The surface this nanobody covers combines the N-terminal segment of its target with nearby strands and helices, including a helix near the C terminus. The target is a RelE/ParE family toxin from a type II toxin-antitoxin system of Mammaliicoccus sciuri.

Target sequence: MRVYIEIVNKDLEKIRKSNSSTRNSVFGHISYLEGAGTEVRRPKADKVEKDIWELRPKKYRILYTYINNEAYLLVVFKKSGNKIPTKELELARKRLETLK

Starting nanobody: QVQLVESGGGVVQAGGSLRLSCAASGSKSHFFTWAWYRQAPGNVRRLVAAIRLIDGSTNYEDSVRGRFTISRDNAENTVSLQMNSLKPEDTAIYYCNVRELLTVRSDASDSWGQGTQVTVSS

Here is the predicted structure of the unmutated complex.
């Protein structure tokens, strides 16, 4: 499955410069999504709400959506607690709306 | 491959208006940027206006700012350029351009229309 990264490319470029463990985990989860497509499973991925999914790498979360059998990364943020911060989810919803 | 079809070009007197349109067909793709470029005789192709998908932000060449308006219709997969207060120096072939979204595996790529002539007479 094609995975579009453009919306979050600046965040991913920062992560490319991080330590190898974090970098490999984040990009490894993106590769997992590419290979698994819609067949993603916990603990690597989970559904958050209608049309919004998450990837669960080390230190980060990546919110994404599926549109016409393609995946679009919407938000990348550092994990800071047990729940997705409301502002990140609102940003993901806003960005999803621009794709529709 | 994405195919772009421009329309709305023509001949107009100075001070007049034209609306260019560009429709994308082919594979079902989302574009990061829609843009209009123009090329006057003997000159290089230059950016006129661009609109980004993510936030709808626009960028205009200084000479057209306030006179031209770029807009996008996501449902129709089209972009338009409203050109007001046209001047003879706006005479050019206008090209539609799209840049596809960057994927994890590939660099960004562009697609171009064949161009539409705009001629502004004195």
């Amino acid at each position: 499955m094609r995975v579009y990264i453009e919306i979050v490319n600046k965040d991913l470029e920062k992560i490319r410069k991080s330590n190898s463990s974090t970098r490999n985990s984040v990009f490894g989860h993106i590769s997992y999504l590419e290979g698994a497509g819609t067949e993603v499973r916990r603990p690597k991925a989970d559904k958050v709400e209608k049309d919004i999914w998450e990837l669960r790498p080390k230190k980060y979360r990546i919110l994404y959506t599926y549109i016409n059998n393609e995946a679009y990364l919407l938000v990348v943020f550092k994990k800071s607690g047990n729940k997705i911060p409301t502002k990140e989810l609102e940003l993901a919803r806003k960005r999803l709306e621009t794709l529709k | 491959q994405v195919q772009l079809v421009e329309s709305g070009g023509g001949v107009v007197q100075a001070g007049g208006s034209l609306r260019l349109s560009c429709a994308a067909s082919g594979s079902k793709s989302h574009f990061f940027t829609w843009a209009w470029y123009r090329q006057a005789p003997g000159n290089v192709r230059r950016l006129v206006a661009a609109i980004r998908l993510i936030d709808g932000s626009t960028n205009y060449e200084d000479s057209v700012r306030g006179r031209f308006t770029i807009s996008r219709d996501n449902a129709e997969n089209t972009v338009s350029l409203q050109m007001n207060s046209l001047k003879p120096e706006d005479t050019a072939i206008y090209y539609c351009n799209v840049r596809e979204l960057l994927t994890v595996r590939s660099d960004a790529s562009d697609s171009w229309g064949q161009g539409t002539q705009v001629t502004v007479s004195s």

All structures here are computed, and each change in binding reflects how a structure prediction model scores the variant's interface, with nothing measured. Numbering runs sequentially along each chain and follows no antibody scheme. Each step alters the reference, the best design so far, which is initially the starting nanobody.

Problem: In the binder's CDR3, Arg99 forms a salt bridge with target Glu6, Leu101 lies against target Tyr4, Glu6 and Tyr72, and Thr103 meets target Tyr4. What does R99Y/L101A/T103S do?

Solution: It brings a predicted loss, and the model cannot place the variant reliably. A charge pair and some packing surface disappear together, so the blame cannot be divided.

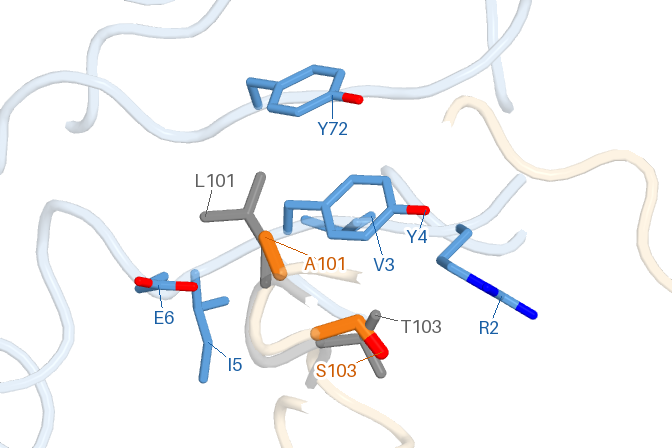
L101A and T103S near target Tyr4, Glu6 and Tyr72, with old side chains gray, new ones orange and target residues blue. In every panel, a dashed line is a polar contact in that particular model; the text follows the consensus of the predictions, so the two can differ.

Problem: Binder Phe32, in CDR1, rests on target Glu6. How does F32L fare?

Solution: The calculation disfavors it and finds no dependable pose. Leucine may be too small to cover the glutamate's carbon chain as a flat ring does.

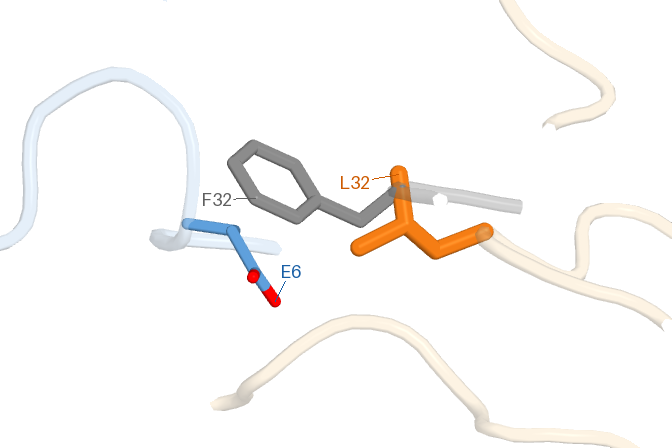
F32L beside target Glu6.

Problem: Binder Arg99 pairs with target Glu6. What happens with R99L alone?

Solution: The variant is inferior by the score, with an uncertain placement. Leucine cannot balance a carboxylate, which suggests that the salt bridge matters.

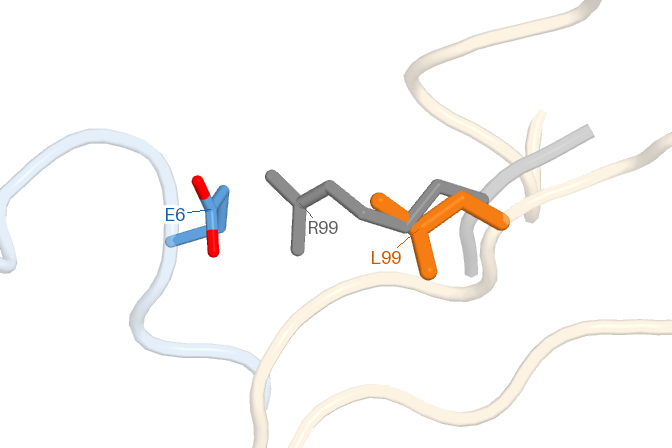
R99L beside target Glu6.

Problem: Binder Lys28, in CDR1, leans on target Asn68. What follows from K28G?

Solution: A loss is predicted, and no trustworthy complex emerges. Glycine removes the side chain and may also loosen the loop.

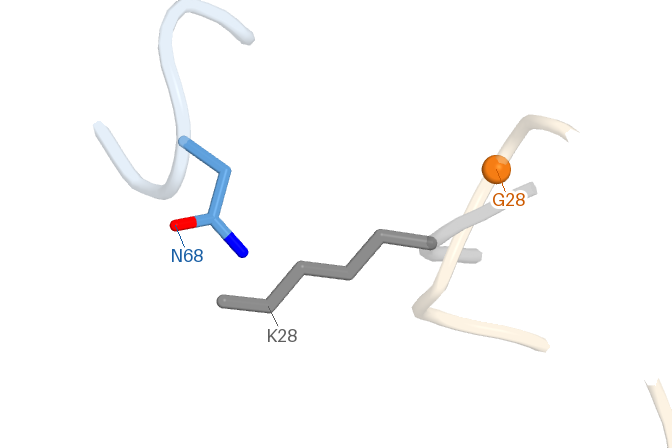
K28G beside target Asn68.

Problem: Binder Leu101 and Thr103 both touch target Tyr4. How does L101Y/T103Y compare?

Solution: The pair is disfavored by the calculation, leaving the binding geometry unresolved. Two added rings could crowd this stretch, though either might be responsible.

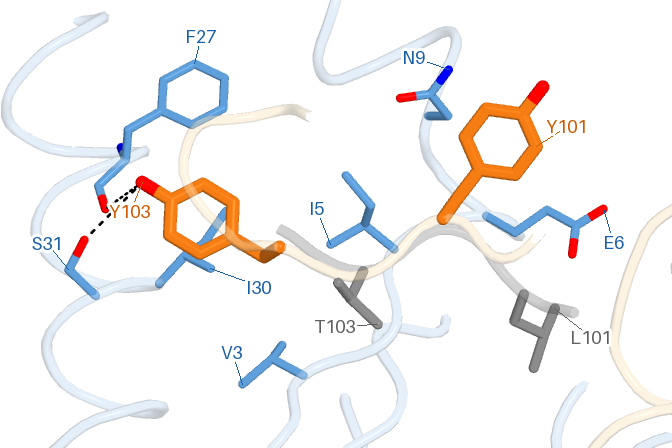
L101Y and T103Y near target Val3, Ile5, Glu6 and Phe27.

Problem: Binder Arg99 and Arg105 form salt bridges with target Glu6 and Glu34, respectively. Binder Val104 touches target Ile30 and makes a backbone hydrogen bond with target Val3. What about R99N/V104L/R105Y?

Solution: This is a predicted loss, again without a credible pose. Removing Arg99 could suffice, as R99L suggests, so we learn little about the other substitutions.

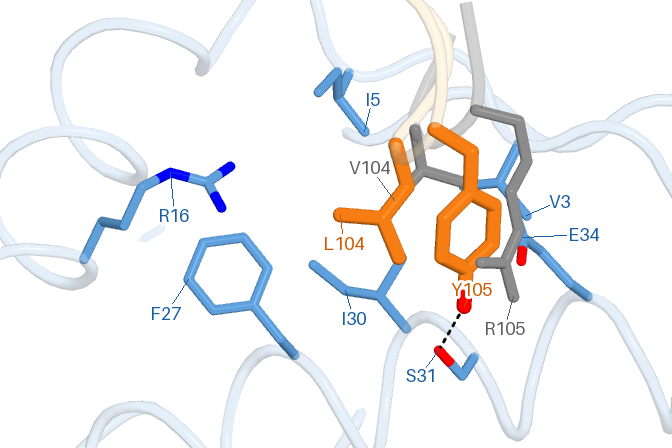
V104L and R105Y near target Val3, Ile30 and Glu34.

Problem: Binder Leu101 sits against target Tyr4, Glu6 and Tyr72. What does L101V change?

Solution: By the score it is inferior, and its position on the target is in doubt. Valine is also hydrophobic, but it is shorter and branches next to the backbone, so it probably lacks the reach.

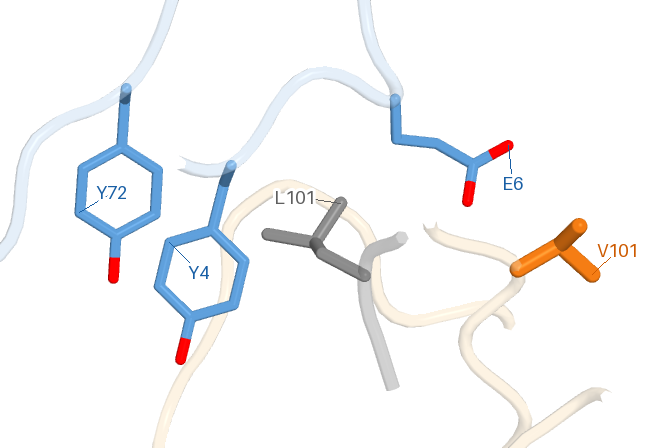
L101V, laid onto the reference pose, with target Tyr4, Glu6 and Tyr72.

Problem: Binder His30, in CDR1, hydrogen-bonds to target Tyr72 and to the backbone of target Leu99, which it also rests against. How does H30R fare?

Solution: The predicted gain is large, and H30R enters the reference. Arg30 keeps the Leu99 contacts and now lies along Tyr72, with a hydrogen bond involving backbone. Its length plausibly lets it pack and donate hydrogen bonds at once. Nearby, binder Ser29 gains contacts with target Tyr4 and Glu70, and binder Lys28 a backbone hydrogen bond with target Asn68. Binder Ile54 leaves target Arg95, and binder Val104 loses its bond to target Val3.

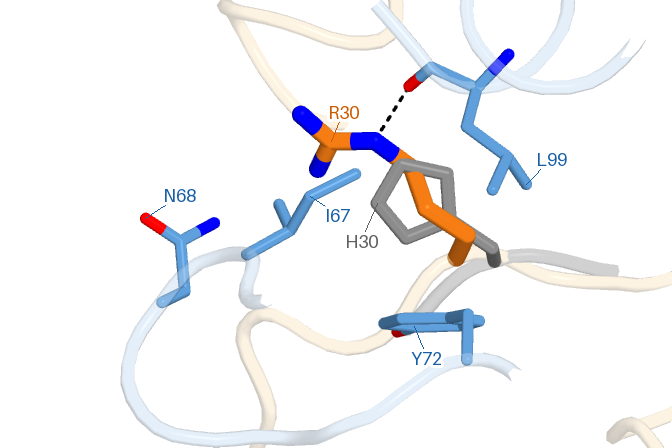
H30R among target Ile67, Asn68, Tyr72 and Leu99.

Problem: Binder Leu102, in CDR3, makes backbone hydrogen bonds with target Ile5 and Glu6 and packs against both and target Asn9. What comes of L102R?

Solution: The calculation disfavors it. Arg102 keeps those contacts and adds a salt bridge to Glu6, while binder Val104 regains target Val3. However, binder Lys28 and Ser29 lose their links to target Asn68 and Glu70. A shift that costs CDR1 contacts may outweigh the new charge pair.

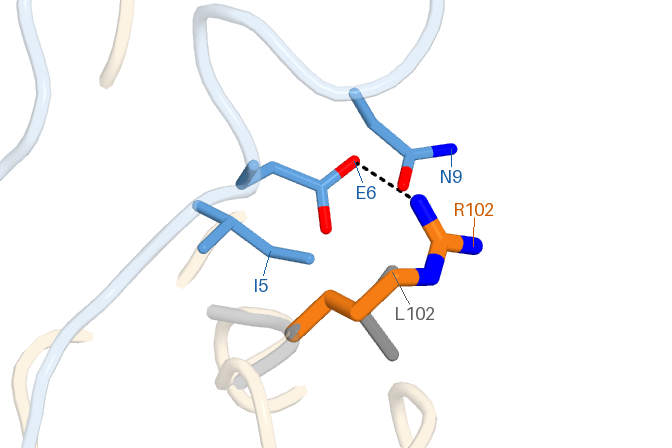
L102R with target Ile5, Glu6 and Asn9.

Problem: Binder Arg30 spans target Tyr72 and Leu99. Binder Leu53, in CDR2, also touches target Leu99 and has a backbone hydrogen bond to target Thr98. What does R30V/L53Y do?

Solution: A large predicted loss follows, with no reliable placement. Valine has neither arginine's reach nor its side-chain donors, a likely cause, although Tyr53 may contribute.

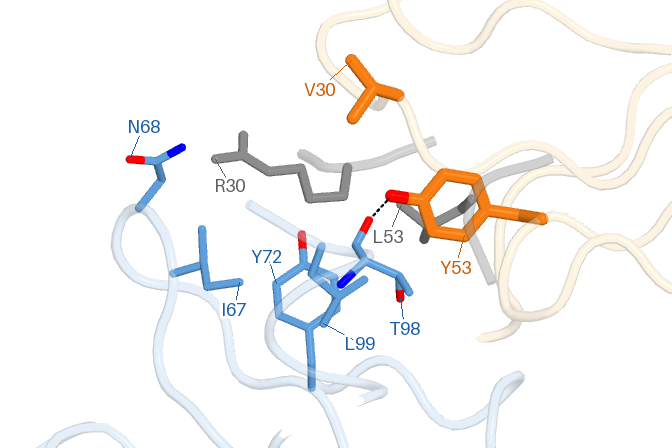
R30V and L53Y near target Tyr72, Thr98 and Leu99.

Problem: Binder Lys28 contacts target Asn68, binder Leu101 covers target Tyr4, Glu6 and Tyr72, and binder Val104 now touches target Ile5. How does K28N/L101M/V104L compare?

Solution: It is superior by the score, and all three substitutions are carried forward. Asn28 preserves the Asn68 contacts, Met101 additionally reaches target Ile7, and Leu104 extends to target Phe27 and Ile30. Binder Glu100 loses a salt bridge with target Arg2. Fuller hydrophobic packing is a reasonable explanation, but no single substitution can take the credit.

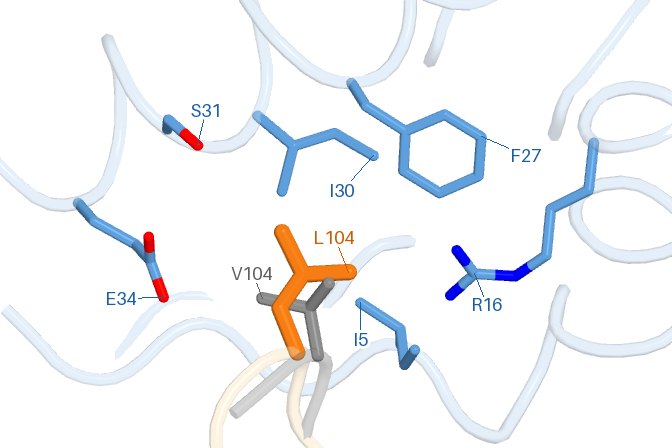
V104L with target Ile5, Phe27 and Ile30.

Problem: Binder Arg30 holds target Tyr72 and Leu99, binder Met101 lies across target Tyr4, Glu6, Ile7 and Tyr72, and binder Leu102 runs along target Ile5 and Glu6. What about R30F/M101L/L102G?

Solution: The calculation strongly disfavors it and settles on no convincing pose. Leucine served at 101 earlier, so suspicion falls on the lost hydrogen bonding at 30 and the missing side chain at 102.

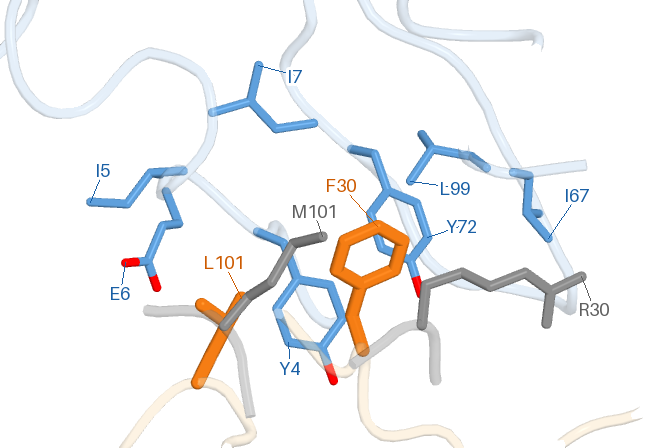
R30F and M101L, laid onto the reference pose, near target Tyr4, Glu6, Tyr72 and Leu99.

Problem: Binder Leu53 rests on target Leu99. What is the effect of L53V?

Solution: The score is essentially unchanged, and the reference stays. Val53 only grazes target Thr98. In the binder's CDR1, Asn28 leaves target Asn68, while Ser29 loses a hydrogen bond to target Tyr4 and picks up target Ile67 and Tyr72. Leucine's packing at 53 seems dispensable.

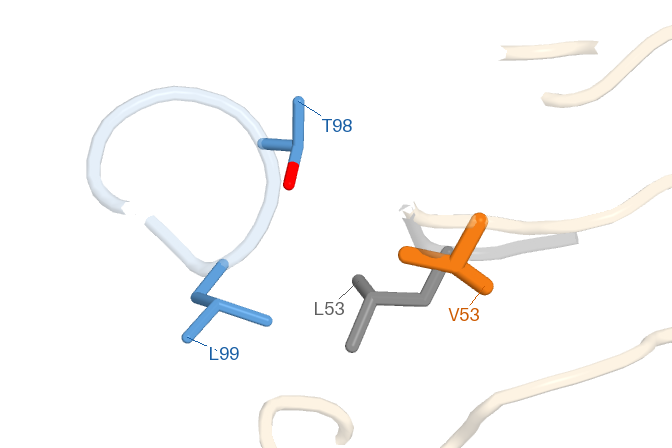
L53V beside target Thr98 and Leu99.

Problem: Binder Phe32 still lies on target Glu6. How does F32Y fare?

Solution: The calculation shows no real preference, so phenylalanine remains. Tyr32 makes the same contact, and its hydroxyl apparently adds nothing useful.

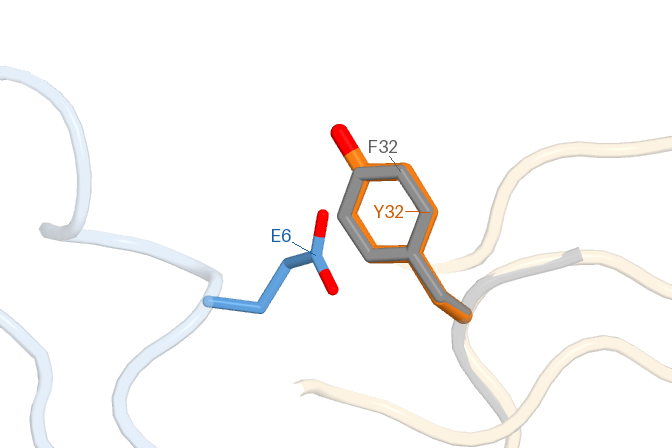
F32Y beside target Glu6.

Problem: With binder Phe32 on target Glu6, what does F32W do?

Solution: It yields a predicted gain and joins the reference. Trp32 covers Glu6 and reaches target Ile7, which binder Met101 gives up. Binder Arg72 also loses a hydrogen bond to target Thr98. Taken with the leucine and tyrosine results, this suggests that the site rewards a broad aromatic face.

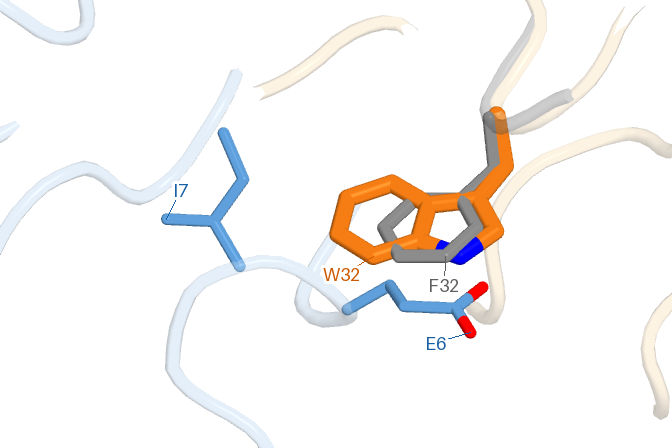
F32W with target Glu6 and Ile7.

Problem: Binder Glu100 skims target Arg2, Tyr4 and Glu6, and binder Met101 packs against target Tyr4, Glu6 and Tyr72. Binder Arg105 hydrogen-bonds to target Ser31 and pairs with target Glu34. What follows from E100W/M101W/R105N?

Solution: The result is far inferior by the score. Trp101 adds target Ile7 and Leu99, but Trp100 and Asn105 hardly meet the target, and binder Asn28 and Ser29 lose hydrogen bonds. The added bulk may displace CDR1, though the substitutions cannot be separated.

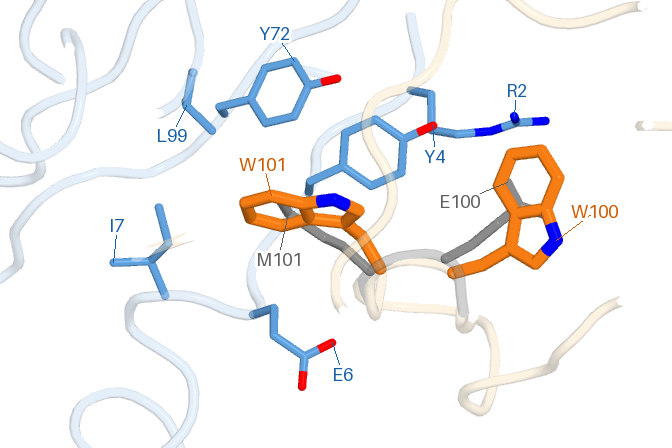
E100W and M101W near target Tyr4, Glu6, Ile7 and Tyr72.

Problem: Binder Met101 touches target Tyr4, Glu6 and Tyr72. Binder Leu102 packs on target Glu6 and makes backbone bonds with it and target Ile5. How does M101F/L102G compare?

Solution: The model predicts a loss. Phe101 adds target Ile7, and Gly102 keeps the backbone bonds but no longer packs. Binder Ser29 stops packing on target Tyr4, as does binder Thr103 on target Arg2. Either a rigid ring or a floppier loop could be responsible.

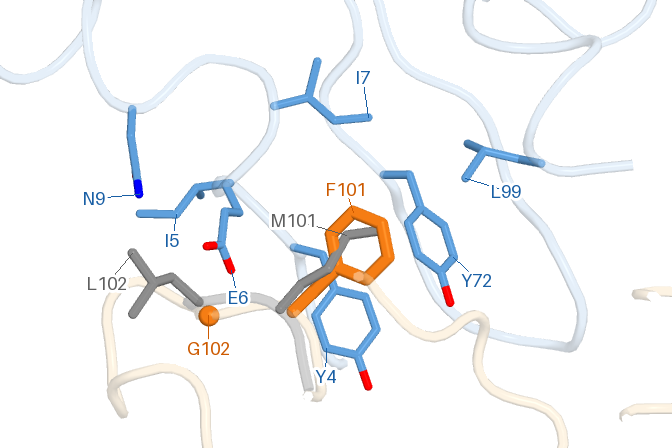
M101F and L102G near target Tyr4, Ile5, Glu6 and Tyr72.

Problem: Binder Arg105 engages target Ser31 and Glu34. What does R105K change?

Solution: The two designs are about level by the score, and arginine is retained. Lys105 merely brushes Glu34, while binder Arg72 regains the backbone of target Thr98. The salt bridge here therefore looks less important than the one at binder position 99.

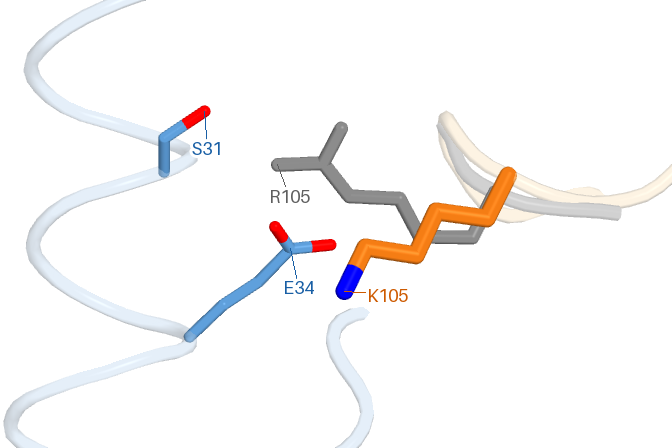
R105K with target Ser31 and Glu34.

Problem: In CDR2, binder Leu53 touches target Leu99, and binder Asp55 has no lasting target contact. What comes of L53A/D55G?

Solution: The pair is favored by the calculation and becomes the reference. Ala53 makes a backbone hydrogen bond with target Thr98, which Gly55 just grazes. Binder Ile54 takes over the packing on target Leu99, and binder Arg72 bonds to the Thr98 backbone. Smaller residues may let the loop settle closer, but neither substitution is tested alone.

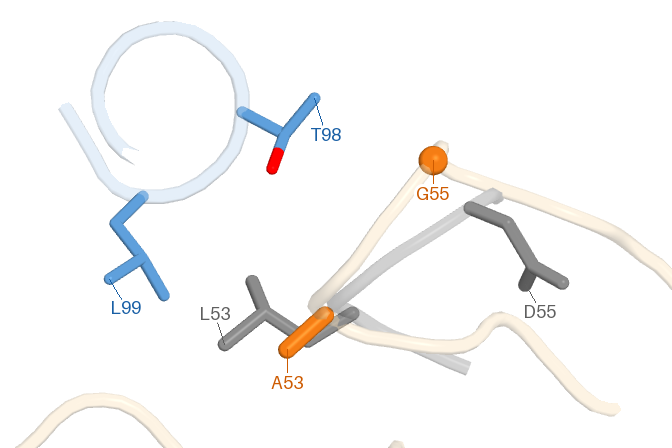
L53A and D55G beside target Thr98 and Leu99.

The best design overall carries K28N/H30R/F32W/L53A/D55G/L101M/V104L. It is far superior to the start by the score, and its predicted interface is confident.

Final nanobody: QVQLVESGGGVVQAGGSLRLSCAASGSNSRFWTWAWYRQAPGNVRRLVAAIRAIGGSTNYEDSVRGRFTISRDNAENTVSLQMNSLKPEDTAIYYCNVREMLTLRSDASDSWGQGTQVTVSS

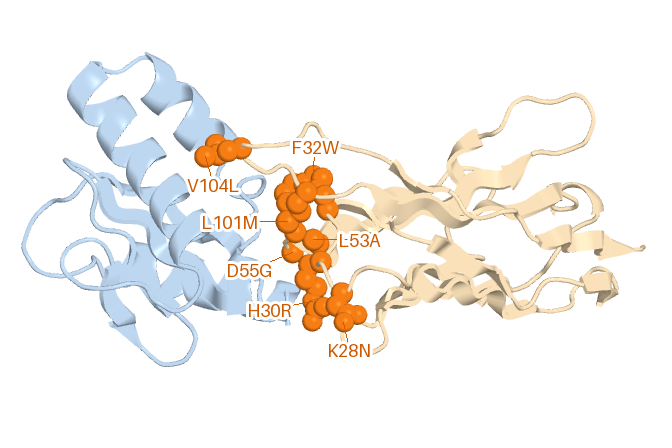
The whole final complex, with the target pale blue, the binder pale orange and side chains that differ from the start as orange spheres.

What does this target want from a binder? The predictions most clearly favor arginine at binder position 30, spanning target Tyr72 and Leu99, tryptophan at 32, covering target Glu6 and Ile7, and arginine at 99, paired with target Glu6. In CDR3 they favor a long, flexible hydrophobic residue at 101 and leucine at 102, whose backbone pairs with the target's N-terminal segment. Leucine at 104 against target Ile5, Phe27 and Ile30, asparagine at 28 and small residues at 53 and 55 are favored as parts of combinations. Position 105 accepts either arginine or lysine.

The calculations argue against glycine at 28, leucine at 32 or 99, valine at 101 and arginine at 102. Less directly, they argue against hydrophobic replacements at 30, aromatic rings at 101 and glycine at 102. Added CDR3 contacts are not predicted to pay when CDR1 loses its hold in exchange.